# Fitting a minibinder to the Preu6 carrier domain

How can a small helical protein cover exposed hydrocarbon while accommodating the acids and hydroxyls beside it? That is the problem at this site on the carrier domain of Preu6, a non-reducing polyketide synthase from Preussia isomera, where leucine and valine lie among aspartate, glutamate and serine. All structures here are predicted, and each outcome comes from scoring their interfaces, not from measurement.

Target sequence: NDIGPVLKSLISNYTGLIEEDVSEDSPLVDLGLDSLSSVEFASEIGTKFGVTLDADTVGDLTLHSLCQRLSGTSNVVSQKM

Starting binder: PSEREMNERVANALEAYAKRQGKGVAAVRDARRIFREVPVSSAEYKRAQRAMKILAEMYKAEGFDVEAHLQ

Backbone model:
Amino acid sequence: NDIGPVLKSLISNYTGLIEEDVSEDSPLVDLGLDSLSSVEFASEIGTKFGVTLDADTVGDLTLHSLCQRLSGTSNVVSQKM
Amino acid sequence: PSEREMNERVANALEAYAKRQGKGVAAVRDARRIFREVPVSSAEYKRAQRAMKILAEMYKAEGFDVEAHLQ
């Protein structure tokens, strides 16, 4: 399945924004991801996708960059495993 | 130890590690403020408690055992 909608839903959940307000190019910290929610968000991404994100830097990512990291640009890592 | 005392001990141990590694400092700082200022029964306190448990687990994967530092 397409991971973009899943990521948007997660961002909406941890920021409190409706999905229509989640800009693809806004850093998550600018959408309202604070220090505590960053810890929880990074943990959930690790659980759902098996990718370890740093809670200190996750706020600098965007929906767009997360989609790229988790889907197309990470194929080599997830190919054979 | 009380729930408040345990949460304070956890935050103190995590702060020392977070400051040395340069990561998670903001979350620990916010949690310490919440533990100091907010009733233990509040949703805000419980959110801080959950975040600190998650950080402790993440740091344990890096080799830091917060439980060894709660003494």

Each step changes the template, meaning the best binder so far, and is compared with it.

## Step 1: Ala26Glu

What does Ala26Glu do in the binder's second helix?

Prediction: Computed binding holds steady, so the template stays. Alanine only grazes target Ser35, while the longer glutamate rests against it to no evident benefit.

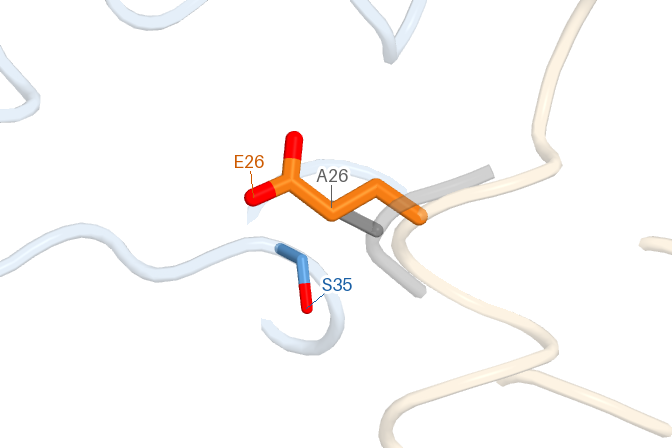
Ala26Glu beside target Ser35, with the old side chain gray, the new one orange and target residues blue. Dashes in these pictures mark polar contacts in a single prediction; the text follows the consensus of the predictions, so the two can differ.

## Step 2: Arg47Lys

How does Arg47Lys fare in the third helix?

Prediction: It is superior by the score and joins the template. Arginine merely brushes target Glu40. Lysine forms a salt bridge with target Asp34, lies against Leu36 and Ser37, and hydrogen-bonds to Ser37. Binder Arg50 also gains packing against target Glu40. With the charge unchanged, the gain probably reflects how lysine's compact tip fits here.

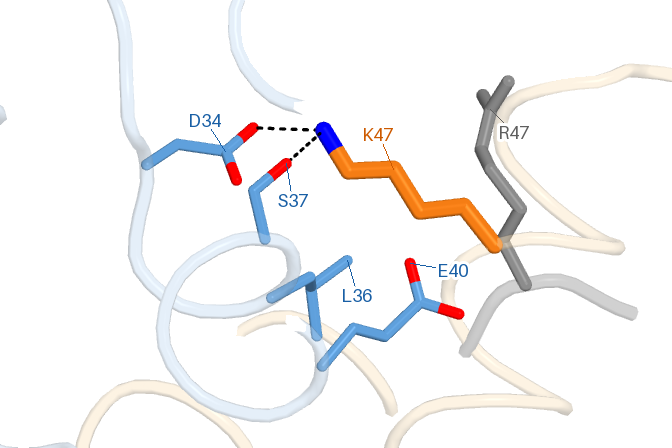
Arg47Lys with target Asp34, Leu36, Ser37 and Glu40.

## Step 3: Ile54Leu

What follows from Ile54Leu, a swap of isomers in the third helix?

Prediction: Computed binding goes down, and isoleucine stays. It meets target Val39, Glu40 and Ser43, whereas leucine loses Val39. Moving the side chain's branch apparently spoils a hydrophobic fit.

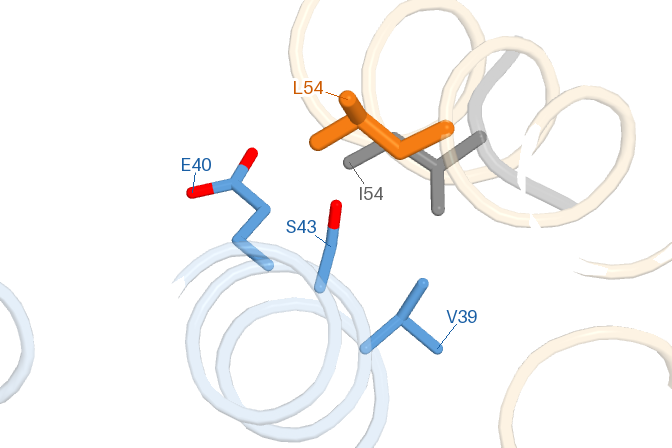
Ile54Leu with target Val39, Glu40 and Ser43.

## Step 4: Lys47Met

What happens when Lys47Met removes a charge from the third helix?

Prediction: The design is inferior by the score, so lysine remains. Methionine keeps contact with target Leu36 but loses Asp34 and Ser37, suggesting that a flexible chain alone cannot replace the amino group.

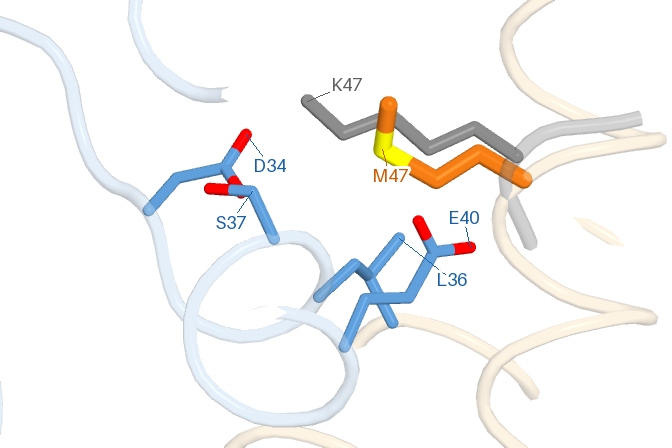
Lys47Met with target Asp34, Leu36, Ser37 and Glu40.

## Step 5: Gly24Ser

How does Gly24Ser play out in the loop before the second helix?

Prediction: Computed binding goes up, and serine enters the template. It retains glycine's backbone hydrogen bond to target Asp56 and adds packing there. Binder Met58 also settles against target Ser43. Serine may help both by adding surface and by restraining the loop.

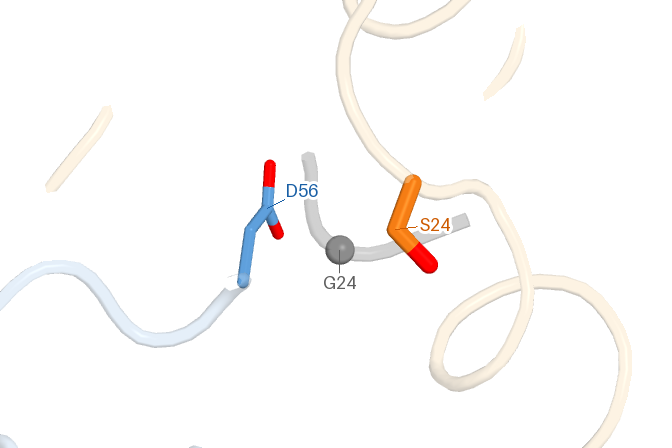
Gly24Ser near target Asp56, with the old binder laid onto the new pose.

## Step 6: Ala26Asn

What comes of placing an amide in the second helix with Ala26Asn?

Prediction: The designs are about level by the score, and alanine stays. Both residues only skim target Ser35, so the amide seems to find no useful partner.

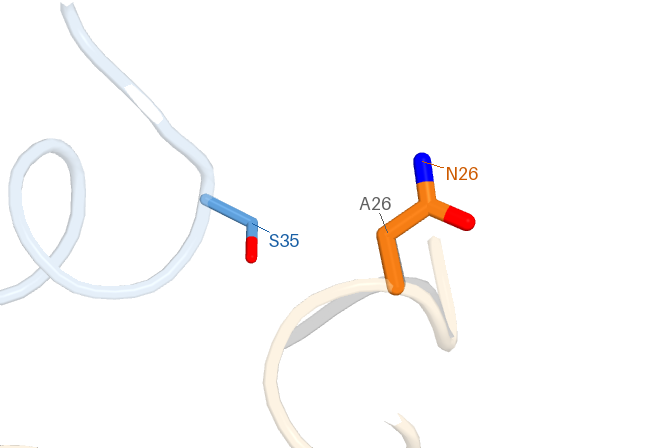
Ala26Asn beside target Ser35.

## Step 7: Met52Gln

What is the effect of Met52Gln in the third helix?

Prediction: Computed binding hardly moves, leaving the template as it is. Methionine's touch on target Leu36 is faint, and glutamine has no lasting target contact, so little seems to be at stake.

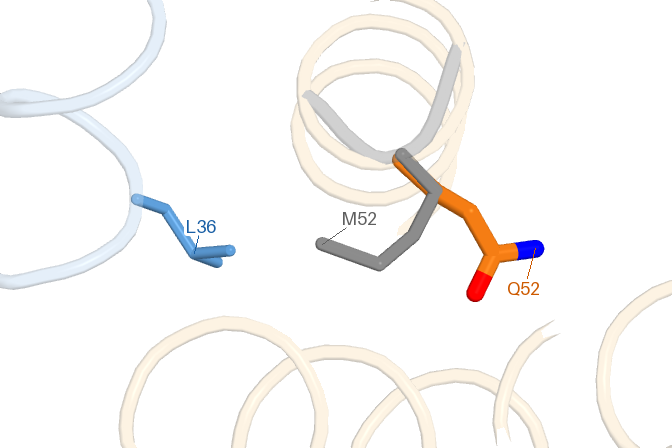
Met52Gln near target Leu36.

## Step 8: Ala31Val and Ile54His

How do Ala31Val in the second helix and Ile54His in the third fare together?

Prediction: The pair is far inferior by the score and is dropped. In the template, Ala31 grazes target Leu36, and Ile54 covers target Val39, Glu40 and Ser43. The variant has no reliably modelled placement, so its contacts cannot explain the result. Polar histidine may suit the patch poorly, but neither change is isolated.

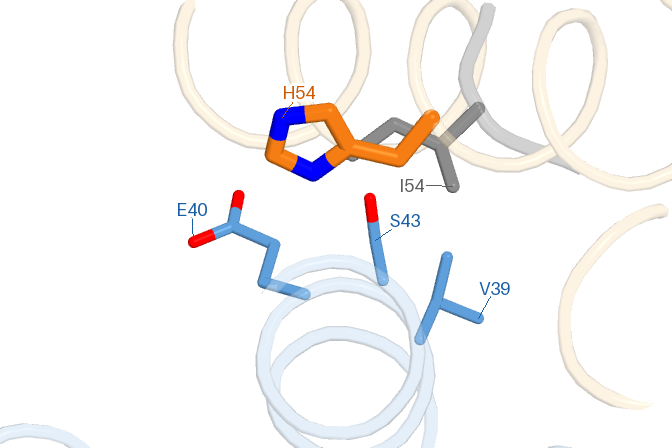
Ile54His with target Val39, Glu40 and Ser43.

## Step 9: Lys47Asn

What does Lys47Asn, a shorter and neutral choice, do in the third helix?

Prediction: It sends computed binding down, and lysine is kept. The contacts with target Asp34, Leu36 and Ser37 give way to a faint touch on Glu40. Asparagine can form hydrogen bonds but probably lacks the reach and charge for this spot.

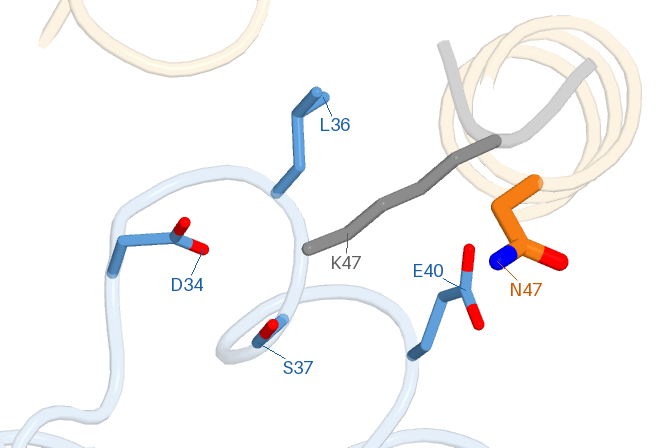
Lys47Asn with target Asp34, Leu36, Ser37 and Glu40.

## Step 10: Lys47Arg

What happens when Lys47Arg restores the original residue in the present template?

Prediction: By the score, arginine is inferior, so lysine stays. Arginine keeps the hydrogen bond to target Ser37, but pairs with Glu40 instead of Asp34 and loses the packing on Leu36 and Ser37. Binder Ala51 also loses its packing against target Val39. Positive charge alone appears insufficient.

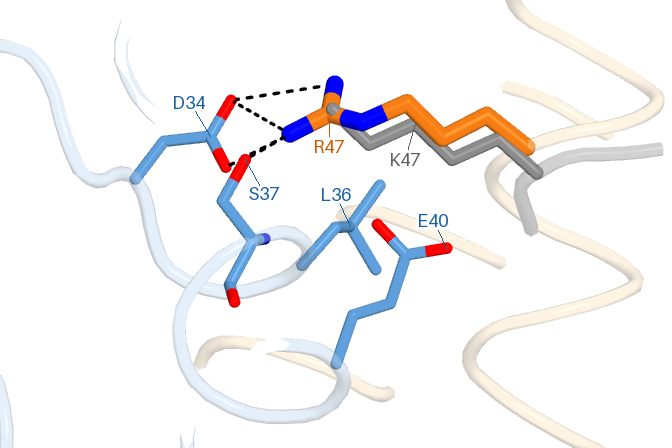
Lys47Arg with target Asp34, Leu36, Ser37 and Glu40.

## Step 11: Ile54Trp

How does the third helix take the large ring system of Ile54Trp?

Prediction: Computed binding goes down sharply, and isoleucine remains. Tryptophan retains target Ser43 but gives up Val39 and Glu40. Its rigid rings are probably too bulky to sit where isoleucine does.

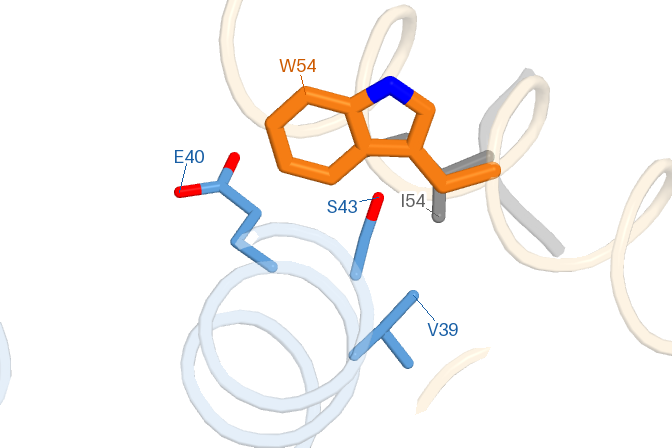
Ile54Trp with target Val39, Glu40 and Ser43.

## Step 12: Ile34Leu

What does Ile34Leu bring to the second helix?

Prediction: The score is essentially unchanged, and the template stands. Either isomer just brushes target Leu36, which may be why branching matters little here.

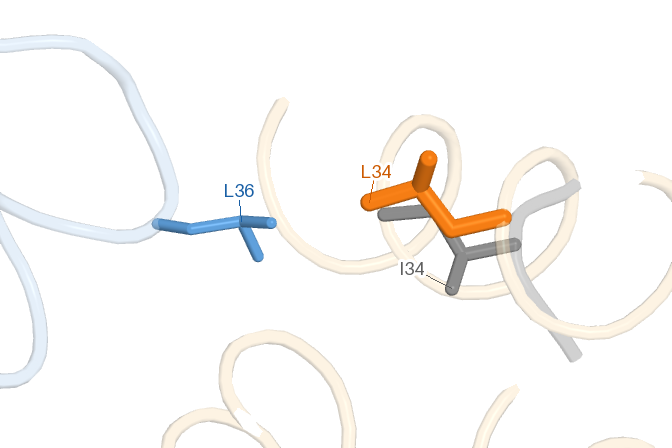
Ile34Leu near target Leu36.

## Step 13: Met52Ile

What results from a branched side chain in the third helix, Met52Ile?

Prediction: Computed binding is much the same, so methionine stays. Its marginal contact with target Leu36 disappears and, as with glutamine, nothing steady replaces it. The position looks peripheral.

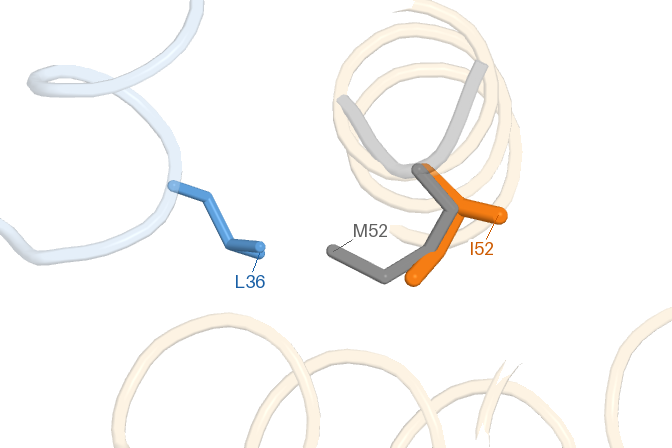
Met52Ile near target Leu36.

## Step 14: Lys47Met and Arg50Tyr

What do Lys47Met and Arg50Tyr do together in the third helix?

Prediction: Computed binding goes far down, and neither is kept. Methionine loses lysine's contacts with target Asp34, Leu36 and Ser37, and only grazes Glu40. Tyrosine leans on target Glu40 but cannot replace arginine's salt bridge. Lys47Met alone costs less, hinting that binder Arg50 matters too, though that step uses an earlier template.

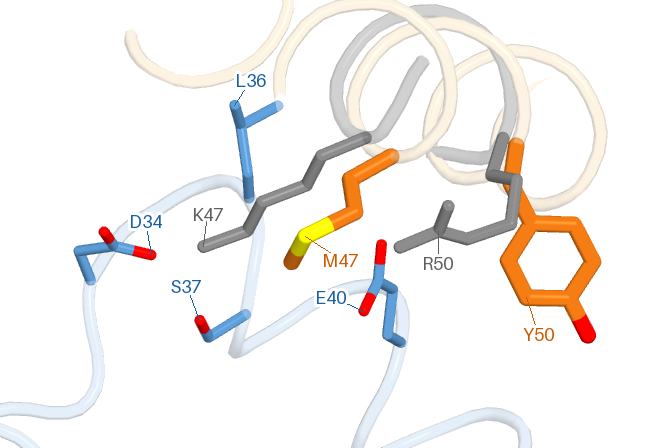
Lys47Met and Arg50Tyr with target Asp34, Leu36, Ser37 and Glu40.

## Step 15: Ala48Trp

What is the result of enlarging a third-helix side chain with Ala48Trp?

Prediction: The variant is greatly inferior by the score, so alanine remains. Tryptophan presses against target Leu36, which alanine scarcely reaches, but binder Lys47 loses its salt bridge to target Asp34 and its hydrogen bond and packing with Ser37. The bulk seems to displace a more valuable neighbor.

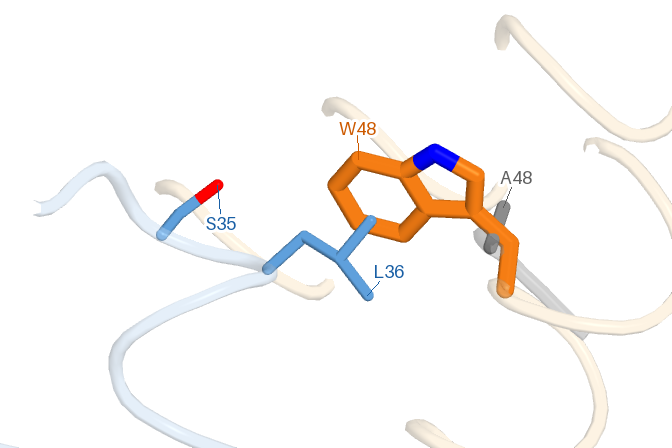
Ala48Trp with target Ser35 and Leu36.

## Step 16: Lys23Trp

How does Lys23Trp fare in the loop before the second helix?

Prediction: Computed binding goes down steeply, and lysine stays. It lightly touches target Asp56, while tryptophan holds no steady target contact. These contacts do not explain so large a loss.

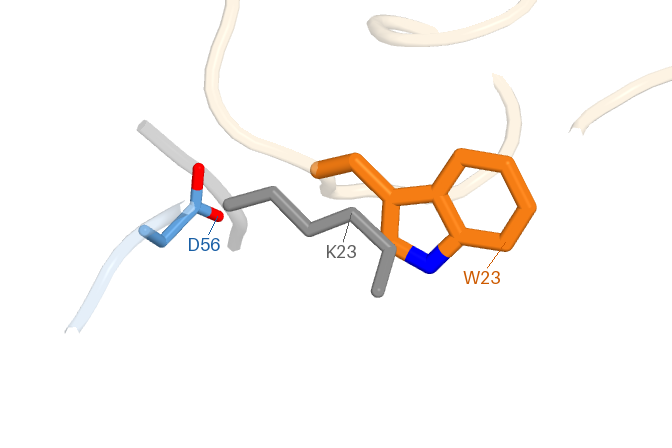
Lys23Trp near target Asp56.

## Step 17: Ala51Val and Met58Phe

What do Ala51Val and Met58Phe do together in the third helix?

Prediction: The pair is superior by the score, and both enter the template. Valine keeps alanine's contacts with target Leu36 and Val39 and adds Glu40. Phenylalanine keeps methionine's contacts with target Ala42 and Ser43 and adds Val39. Binder Lys47 gains packing against target Glu40 but loses its salt bridge to Asp34. Fuller hydrophobic coverage plausibly outweighs that loss, though neither change can be credited alone.

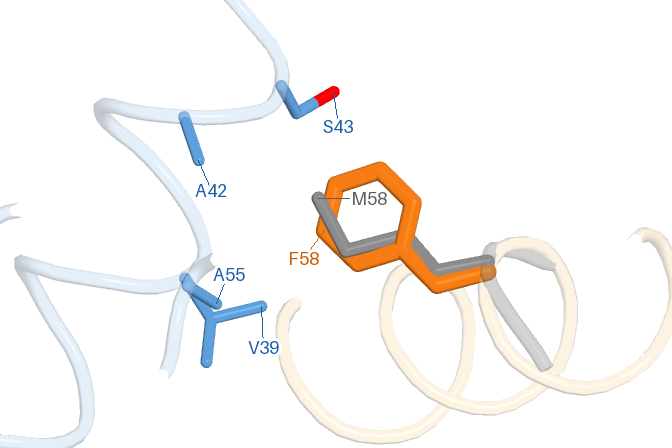
Met58Phe with target Val39, Ala42, Ser43 and Ala55.

## The resulting design

The best design overall carries Gly24Ser, Arg47Lys, Ala51Val and Met58Phe. It is far superior to the start by the score, and its interface is predicted with confidence.

Final binder: PSEREMNERVANALEAYAKRQGKSVAAVRDARRIFREVPVSSAEYKKAQRVMKILAEFYKAEGFDVEAHLQ

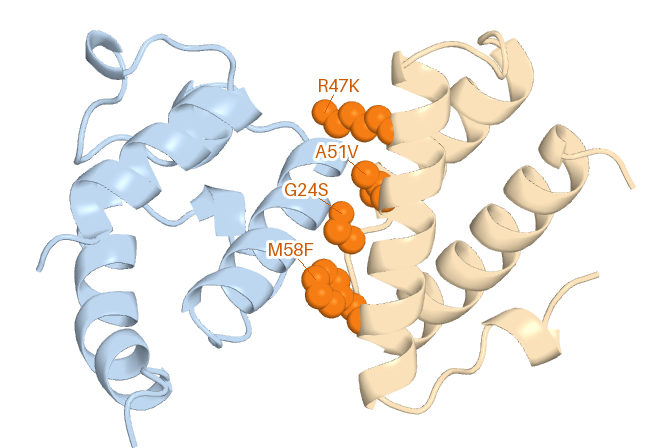
The whole final complex, with the target pale blue, the binder pale orange and side chains that differ from the start as orange spheres.

## What does this target want from a binder?

The predictions favor a closely fitted hydrophobic face on the third helix, where binder Val51, Ile54, Leu55 and Phe58 surround target Val39. Isoleucine is the best residue tried at 54, and Val51 and Phe58 are supported as a pair.

Polar residues border that face. At binder position 47, lysine is favored over arginine, methionine and asparagine. In the final model it hydrogen-bonds to target Ser37 and lies against Leu36 and Glu40, while binder Arg50 forms a salt bridge with target Glu40. Binder Ser24, preferred to glycine, meets target Asp56. Binder Ala27 and Asp30 engage target Ser35, although they, like binder Leu55, are never varied.

The changes tried at binder positions 26, 34 and 52 make little computed difference. The predictions argue against tryptophan at 23, 48 or 54, and against the pairs Ala31Val with Ile54His and Lys47Met with Arg50Tyr. They favor modest added bulk that extends coverage of the hydrophobic patch while keeping most of the surrounding polar contacts.